# Nanobody mutations against a Pseudomonas DUF3757 domain-containing protein

Target sequence: MHKLLILSAFTTLAYAGGALADSCPNASDITQKPMGQGFAYTAPGGWSGDNPVADEGDIKSFKFTAVKLNTEVALCDFEGSGPMAGARLALREAKTPDQGDWKDGFCKSGSNNPQDCTFK

Starting nanobody (VHH): QVQLVESGGGLVQAGGSLRLSCAASGRDFSIFNMAWFRQAPGKEREFVAAVYWGGITFYADSVKGRFTISRDNAKNTVFLQMNSLKPEDTAVYYCAAMPPDYVSIHAWAFDYWGQGTQVTVSS

Predicted complex (target, then binder):
Amino acid sequence: MHKLLILSAFTTLAYAGGALADSCPNASDITQKPMGQGFAYTAPGGWSGDNPVADEGDIKSFKFTAVKLNTEVALCDFEGSGPMAGARLALREAKTPDQGDWKDGFCKSGSNNPQDCTFK
Amino acid sequence: QVQLVESGGGLVQAGGSLRLSCAASGRDFSIFNMAWFRQAPGKEREFVAAVYWGGITFYADSVKGRFTISRDNAKNTVFLQMNSLKPEDTAVYYCAAMPPDYVSIHAWAFDYWGQGTQVTVSS
């Protein structure tokens, strides 16, 4: 009498909860307002920052380069065409690393694609 | 990496002056954006002044005309000259640094911090 071996492979084709993972805003979605000196920056999802020494055109040179996650804030780094042209945008929410080359809450992007460094 | 040590705090009467110093250690101090922040009891840490890479300065409105930030790269030091002090200037003053790749006035954007020096302005 053969014992029927029920191999329950739980193939959870998880719709990975990672479909809800966040990333930094795209550089093209950043908008600016004058702030007396320099510019304030915002992006969809509640991201904000500023650069008090920025020129009006610097925003067009923005490229996403990195994410830094602290216990209370997520930081998205955008480099501009010169050393003082970039901005760091913040979201005051606790986030944890998801996909990417994360080390100690830090993830660099070589392709300038925010999806290189996801978090939740 | 950068270490920052503040000095020059103390007790001063309203209308008086103090000069804060921030000694930085590490390579390439001249390439860092440097700032002073302050924190009064029960308040969030607030921006006071910055000297960015290239020597450009920026001040909070509450200190314009009274405070002067400067840097001496040969001495690896940042200064805050505080004149016409008021009781509302009472706080712990922090030196902070960030790389030149981005610029900000927000405390969360700075990577390196000193331990602070107390400034107390009596009426």

The site on the target combines strand residues, including Asp50, Lys68, Asp77, Glu79 and Arg88, with loop residues such as Pro52, Val53, Pro83 and Met84. The binder meets it with CDR2 and CDR3. Numbering is sequential along each chain and follows no antibody scheme.

All structures and effects on binding here are computed, not measured. Each mutant is compared with the parent sequence, meaning the best design so far.

## Leucine in place of His106

The binder's His106, in CDR3, hydrogen-bonds to the target's Asp50. With leucine here, predicted binding is stronger than that of the starting sequence, and this mutant becomes the parent.

Leu106 lies against the target's Gly49 and Asp50, while binder Ser104 picks up a hydrogen bond to Asp50. The mutation probably adds nonpolar contact without leaving the carboxylate unpartnered.

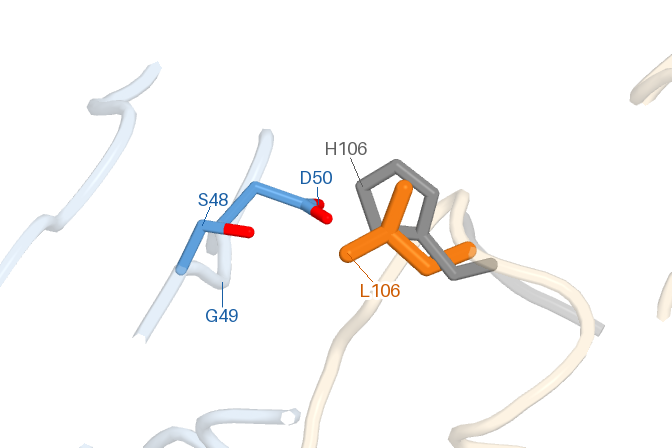
Leucine in place of His106 near target Gly49 and Asp50, with the old side chain gray, the new one orange and target residues blue. Here and below, any dashes link polar atoms that lie close in one sampled model; the discussion ignores those that don't recur across predictions.

## Glutamate in place of Asp111

The binder's Asp111 forms salt bridges with the target's Lys68 and Arg88. Set against the parent sequence, the glutamate mutant is predicted to bind about equally well, so aspartate stays.

Glu111 pairs with Arg88 but not Lys68, which suggests that the lysine contact is dispensable.

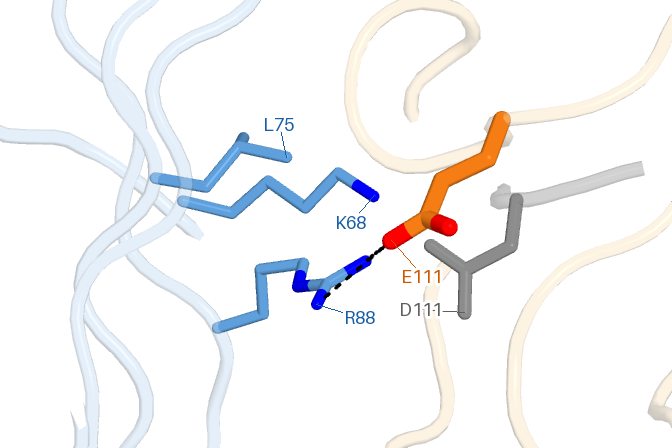
Glutamate in place of Asp111, with target Lys68, Leu75 and Arg88.

## Tryptophan in place of Pro100, glutamate in place of Ala109, tyrosine in place of Asp111

In the binder, Pro100 grazes target Pro83, Ala109 makes a backbone hydrogen bond to target Arg88, and Asp111 pairs with target Lys68 and Arg88. Versus the parent sequence, the mutant is expected to bind far worse and is dropped.

The model cannot place it reliably, so there are no contacts to interpret. Losing the charge at 111 or crowding the loop could be responsible.

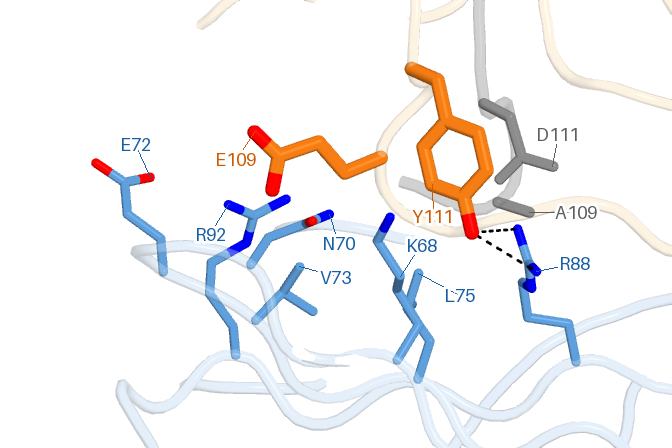
Tyrosine in place of Asp111 and glutamate in place of Ala109, with target Lys68, Leu75 and Arg88.

## Phenylalanine in place of Tyr52, arginine in place of Asp101

The binder's Tyr52 rests on the target's Pro52, Val53 and Met84, and its Asp101 sits near the like-charged target Glu79. The mutations make the binder superior to the parent sequence in predicted binding, and both are carried forward.

Phe52 keeps the tyrosine's contacts. Arg101 touches Glu79 and forms a salt bridge with target Asp77, although it also nears target Arg88. Binder Val103 gains a backbone hydrogen bond to target Gly86, while Ser104 loses its bond. Relief of charge repulsion is a plausible reason, but neither mutation is tested alone.

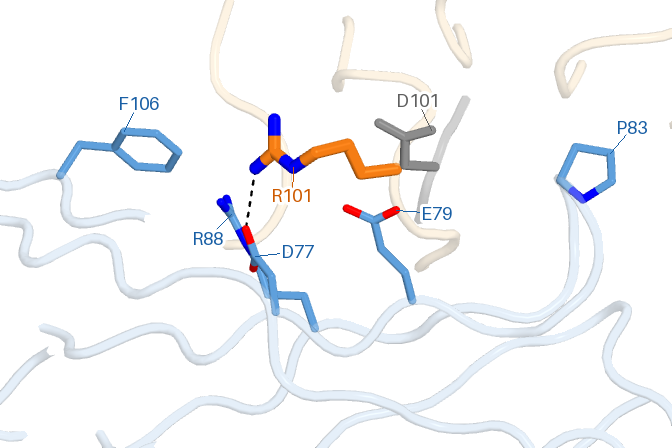
Arginine in place of Asp101, with target Asp77, Glu79 and Arg88.

## Isoleucine in place of Pro100, phenylalanine in place of Tyr102

The binder's Pro100 only brushes target Pro83. Its Tyr102 covers the target's Asp77, Gly86, Ala87 and Arg88 and hydrogen-bonds to that arginine. Modelled binding for this mutant is stronger than the parent's, making it the new parent sequence.

Ile100 remains peripheral, whereas Phe102 gives up the hydrogen bond and extends its contacts to target Phe78 and Glu79. Binder Pro99 now meets Arg88, Ser104 regains target Asp50, and Asp111 releases target Lys68. The ring may settle better without its hydroxyl, though Ile100 could also contribute.

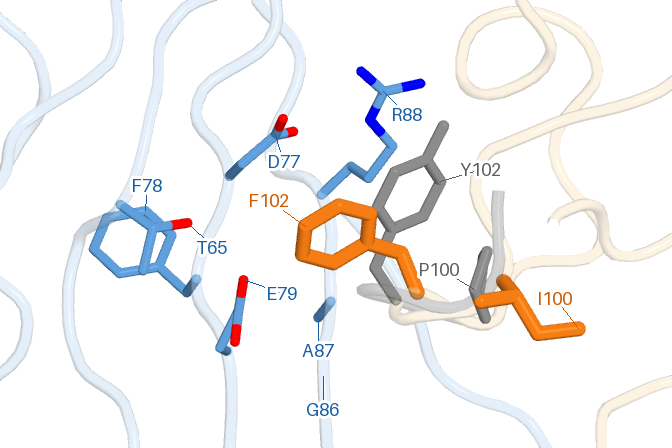
Phenylalanine in place of Tyr102 and isoleucine in place of Pro100, with target Asp77, Phe78, Glu79 and Arg88.

## Isoleucine in place of Phe58, threonine in place of Pro99, proline in place of Ala109

The binder's Phe58 contacts target Gln37 and Pro52. Its Pro99 leans on target Arg88, to which the Ala109 backbone hydrogen-bonds. Compared with the parent sequence, this mutant's computed binding is far worse, and it is discarded.

No dependable arrangement of the complex emerges. Moving a proline from 99 to 109 may reshape CDR3, but the mutations cannot be separated here.

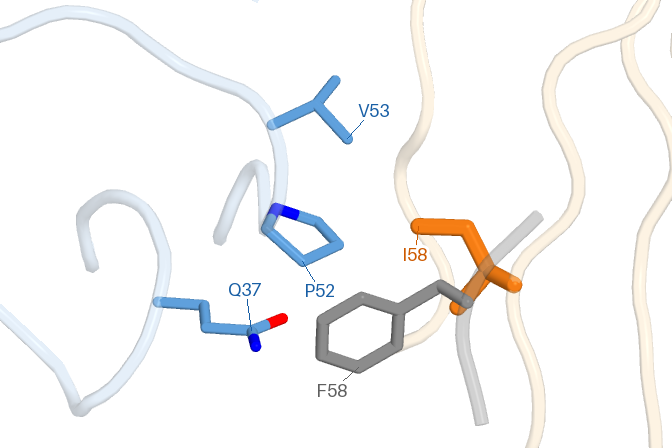
Isoleucine in place of Phe58, with target Gln37, Pro52 and Val53.

## Valine in place of Trp108

The binder's Trp108 lies against the target's Val73 and Arg92. With valine, the mutant is predicted to bind as well as the parent sequence, which is retained.

Val108 reaches the same residues plus target Ala90, so a large ring seems unnecessary here.

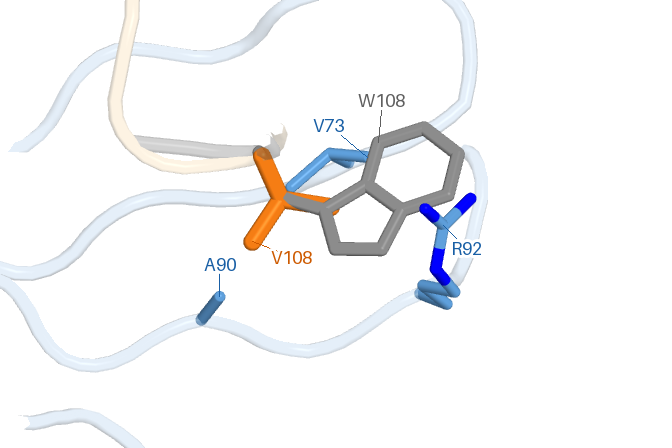
Valine in place of Trp108, with target Val73, Ala90 and Arg92.

## Valine in place of Ile56, isoleucine in place of Phe58

In the binder's CDR2, Ile56 touches target Met84, and Phe58 touches target Gln37 and Pro52. These mutations leave predicted binding on par with the parent sequence and are not adopted.

Val56 still meets Met84, and Ile58 shifts to target Val53. Smaller hydrophobic residues apparently suffice, which points to positions 99 and 109 as the likelier trouble in the earlier Ile58 mutant.

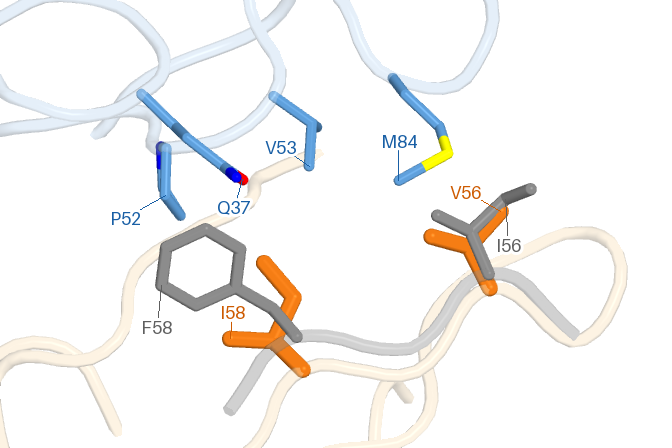
Isoleucine in place of Phe58 and valine in place of Ile56, with target Gln37, Pro52, Val53 and Met84.

## Leucine in place of Ala109

The binder's Ala109 hydrogen-bonds through its backbone to target Arg88. The leucine mutant's predicted binding roughly matches that of the parent sequence, which stays unchanged.

Leu109 keeps the bond and adds contact with target Arg88 and Ala90. Losses elsewhere may offset this, including the backbone bond between binder Val103 and target Gly86.

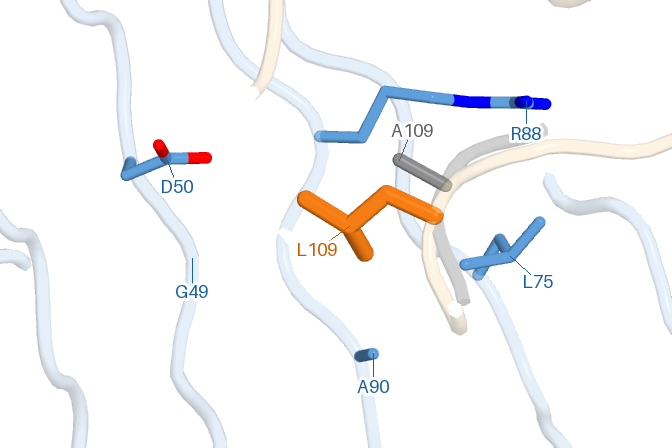
Leucine in place of Ala109, with target Leu75, Arg88 and Ala90.

## Tyrosine in place of Ser104, lysine in place of Leu106

The binder's Ser104 hydrogen-bonds to target Asp50, and its Leu106 sits against target Gly49 and Asp50. Assessed against the parent sequence, the mutant is computed to bind far worse and is set aside.

Tyr104 touches Asp50 but hydrogen-bonds to the backbone of target Arg88 instead. Lys106 hardly reaches Asp50 despite its opposite charge. Binder Val103 also loses target Met84 and Gly86, suggesting that the mutations displace this stretch of the loop.

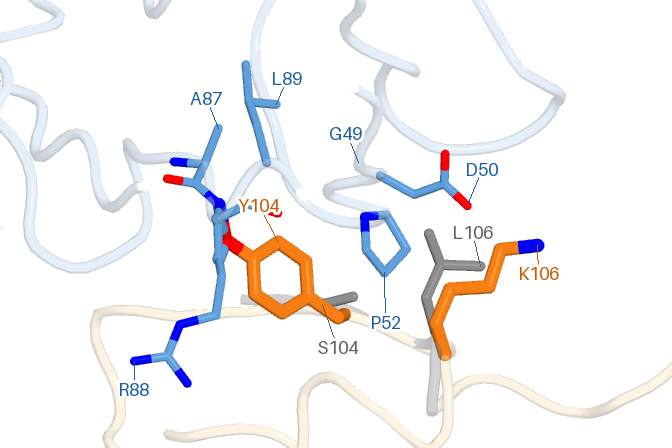
Tyrosine in place of Ser104 and lysine in place of Leu106, with target Gly49, Asp50 and Arg88.

## Histidine in place of Phe52, tyrosine in place of Phe102, glutamate in place of Asp111

The binder's Phe52 contacts target Pro52 and Met84, and Phe102 spans target Asp77 to Glu79 and Gly86 to Arg88. Binder Asp111 hydrogen-bonds to target Asn70 and pairs with Arg88. Versus the parent sequence, the mutant binds far worse in the prediction, and no mutation is kept.

His52 has no lasting contact, and neighboring CDR2 residues lose some of theirs. Tyr102 hydrogen-bonds to Asp77 but covers less of the target, while Glu111 retains Arg88. Glutamate was neutral earlier, so the more polar rings are the likelier cause.

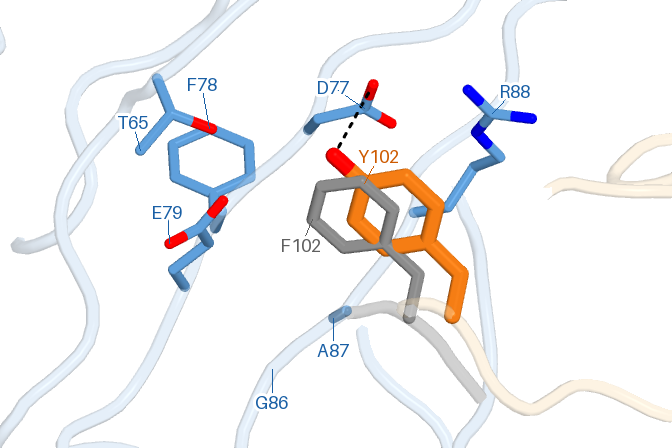
Tyrosine in place of Phe102, with target Asp77, Phe78, Glu79 and Arg88.

## Serine in place of Arg101, leucine in place of Val103

In the current parent, binder Arg101 forms a salt bridge with target Glu79. Binder Val103 nestles among target Asn51, Pro52, Val53 and Met84, with a backbone bond to Gly86. The mutations make the binder inferior to the parent sequence in expected binding and are not kept.

Ser101 only skims target Pro83. Leu103 retains just Val53 and Met84, and binder Phe102 loses target Phe78 and Gly86. Serine may be too short and leucine too bulky, though their effects are not separated.

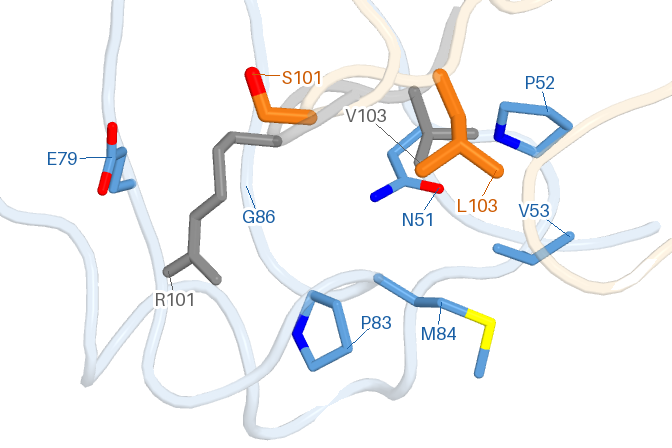
Leucine in place of Val103 and serine in place of Arg101, with target Val53, Glu79, Met84 and Gly86.

## Tyrosine in place of Pro99

The binder's Pro99 rests against target Arg88. With tyrosine here, predicted binding is far weaker than that of the parent sequence, so proline stays.

Tyr99 finds no stable partner, and binder Phe102 loses target Phe78, Gly86 and Ala87. Proline probably holds CDR3 in a shape that seats Phe102, which would also fit the result for the mutant containing Thr99.

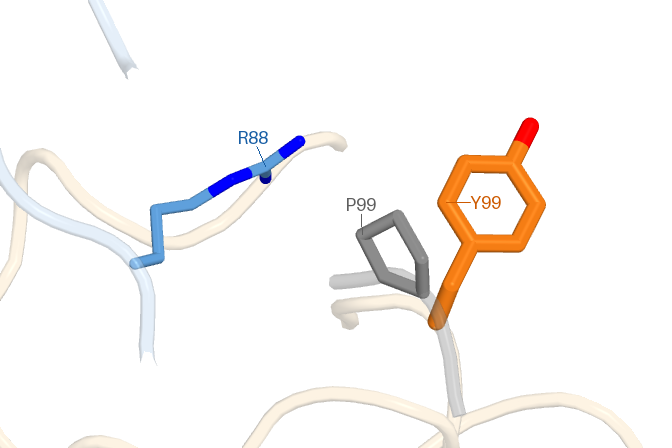
Tyrosine in place of Pro99, with target Arg88.

## Valine in place of Arg101, valine in place of Leu106

The binder's Arg101 pairs with target Glu79, and its Leu106 contacts target Gly49 and Asp50. Relative to the parent sequence, the mutant's modelled binding is far worse, and it goes no further.

Val101 touches Glu79 but cannot form a salt bridge, and Val106 scarcely reaches Asp50. Binder Phe102 again loses target Phe78. Both valines may be too short, and their branching near the backbone could disturb the loop.

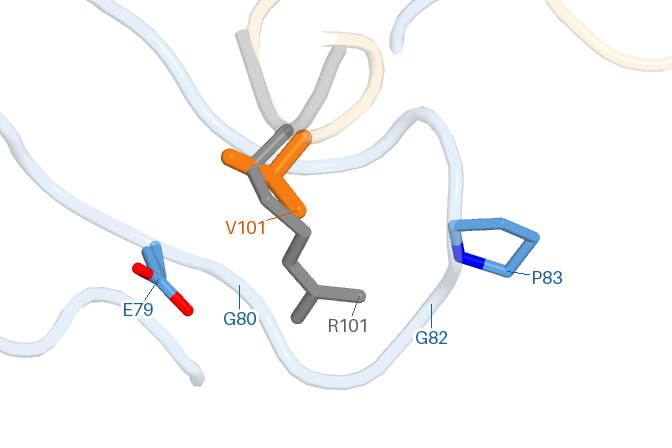
Valine in place of Arg101, with target Glu79 and Pro83.

## Proline in place of Val103, threonine in place of Ser104, leucine in place of Ala109

The binder's Val103 contacts target Asn51, Pro52, Val53 and Met84 and bonds to the Gly86 backbone. Binder Ser104 hydrogen-bonds to target Asp50, and the Ala109 backbone to target Arg88. This mutant is expected to bind better than the parent sequence and replaces it.

Pro103 keeps Asn51, Val53 and Met84, Thr104 keeps Asp50, and Leu109 adds contact with Arg88 and target Ala90. Proline has no backbone NH to donate, and binder Arg101 now makes the backbone bond to Gly86 while losing its salt bridge. Leu109 alone was neutral, so the gain may come from stiffening at 103 and 104, or from the combination.

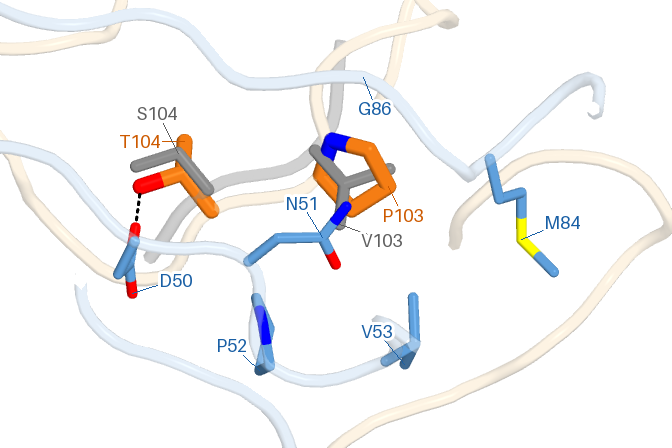
Proline in place of Val103 and threonine in place of Ser104, with target Asp50, Asn51, Val53 and Met84.

## Glycine in place of Trp53, valine in place of Phe58

The binder's Trp53 lies on target Pro83 and Met84, and its Phe58 on target Gln37 and Pro52. The mutations leave computed binding on par with the parent sequence, which is retained.

Gly53 and Val58 make only glancing contact with target Met84 and Val53, respectively. The original rings seem to contribute little, although a restored salt bridge between binder Arg101 and target Glu79 could mask a loss.

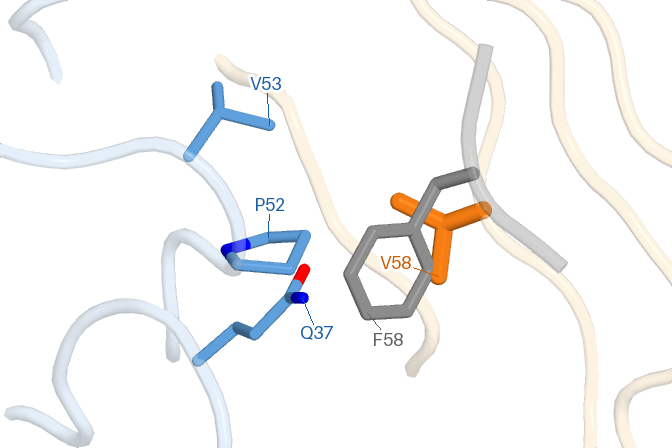
Valine in place of Phe58, with target Gln37, Pro52 and Val53.

## Aspartate in place of Gly54, arginine in place of Ile105, tyrosine in place of Phe110

The binder's Gly54 and Phe110 have no consistent target contact. Its Ile105 touches target Pro52 and hydrogen-bonds through its backbone to target Asp50. For this mutant, predicted binding is far weaker than that of the parent sequence, and it is dropped.

Arg105 preserves both interactions, Asp54 brushes target Met84, and Tyr110 stays off the target. Binder Trp53 loses Met84 while Phe52 regains it. These modest changes do not explain so large a decline.

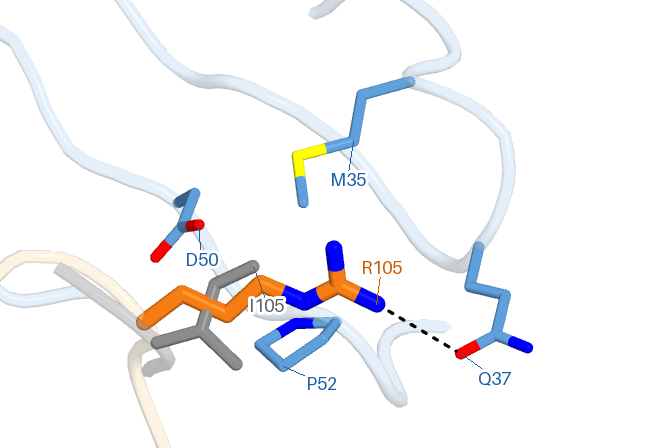
Arginine in place of Ile105, with target Gln37, Asp50 and Pro52.

## The best design and what the target favors

The best design is the mutant that introduced Pro103, Thr104 and Leu109, and it also carries Phe52, Ile100, Arg101, Phe102 and Leu106. It has a confidently modelled interface and is predicted to bind far better than the starting nanobody.

Final sequence: QVQLVESGGGLVQAGGSLRLSCAASGRDFSIFNMAWFRQAPGKEREFVAAVFWGGITFYADSVKGRFTISRDNAKNTVFLQMNSLKPEDTAVYYCAAMPIRFPTILAWLFDYWGQGTQVTVSS

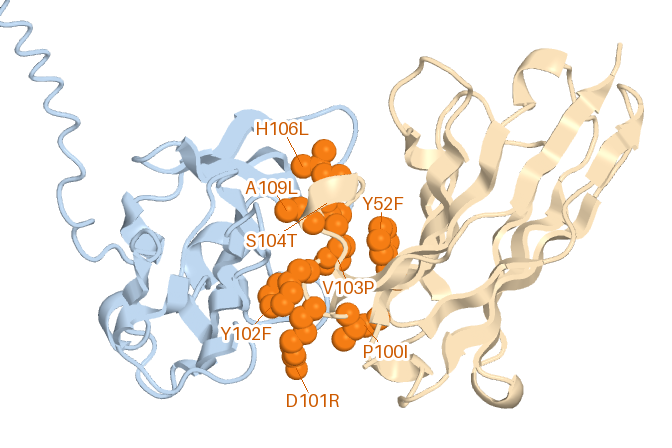
The final complex, with the target pale blue, the binder pale orange and side chains that differ from the start as orange spheres.

The predictions favor an interface carried by a well-shaped CDR3. The binder does best with proline at 99, arginine at 101 beside target Glu79, phenylalanine at 102 between target Asp77 and Arg88, and a compact residue such as proline at 103. Target Asp50 is best served by a small hydroxyl side chain at binder position 104, the backbone of 105 and leucine at 106. Target Arg88 is suited by the binder's backbone at 109, as alanine or leucine, and an acid at 111. In CDR2, phenylalanine at 52 suits the target's Pro52 and Val53, while binder positions 53, 56 and 58 accept smaller residues, as does 108 in CDR3.

The clearest thing to avoid is replacing the binder's Pro99. Evidence from combined mutations also argues against short side chains at 101, bulk at 103 or 104, lysine or valine at 106, proline or glutamate at 109, histidine at 52 and loss of the acid at 111.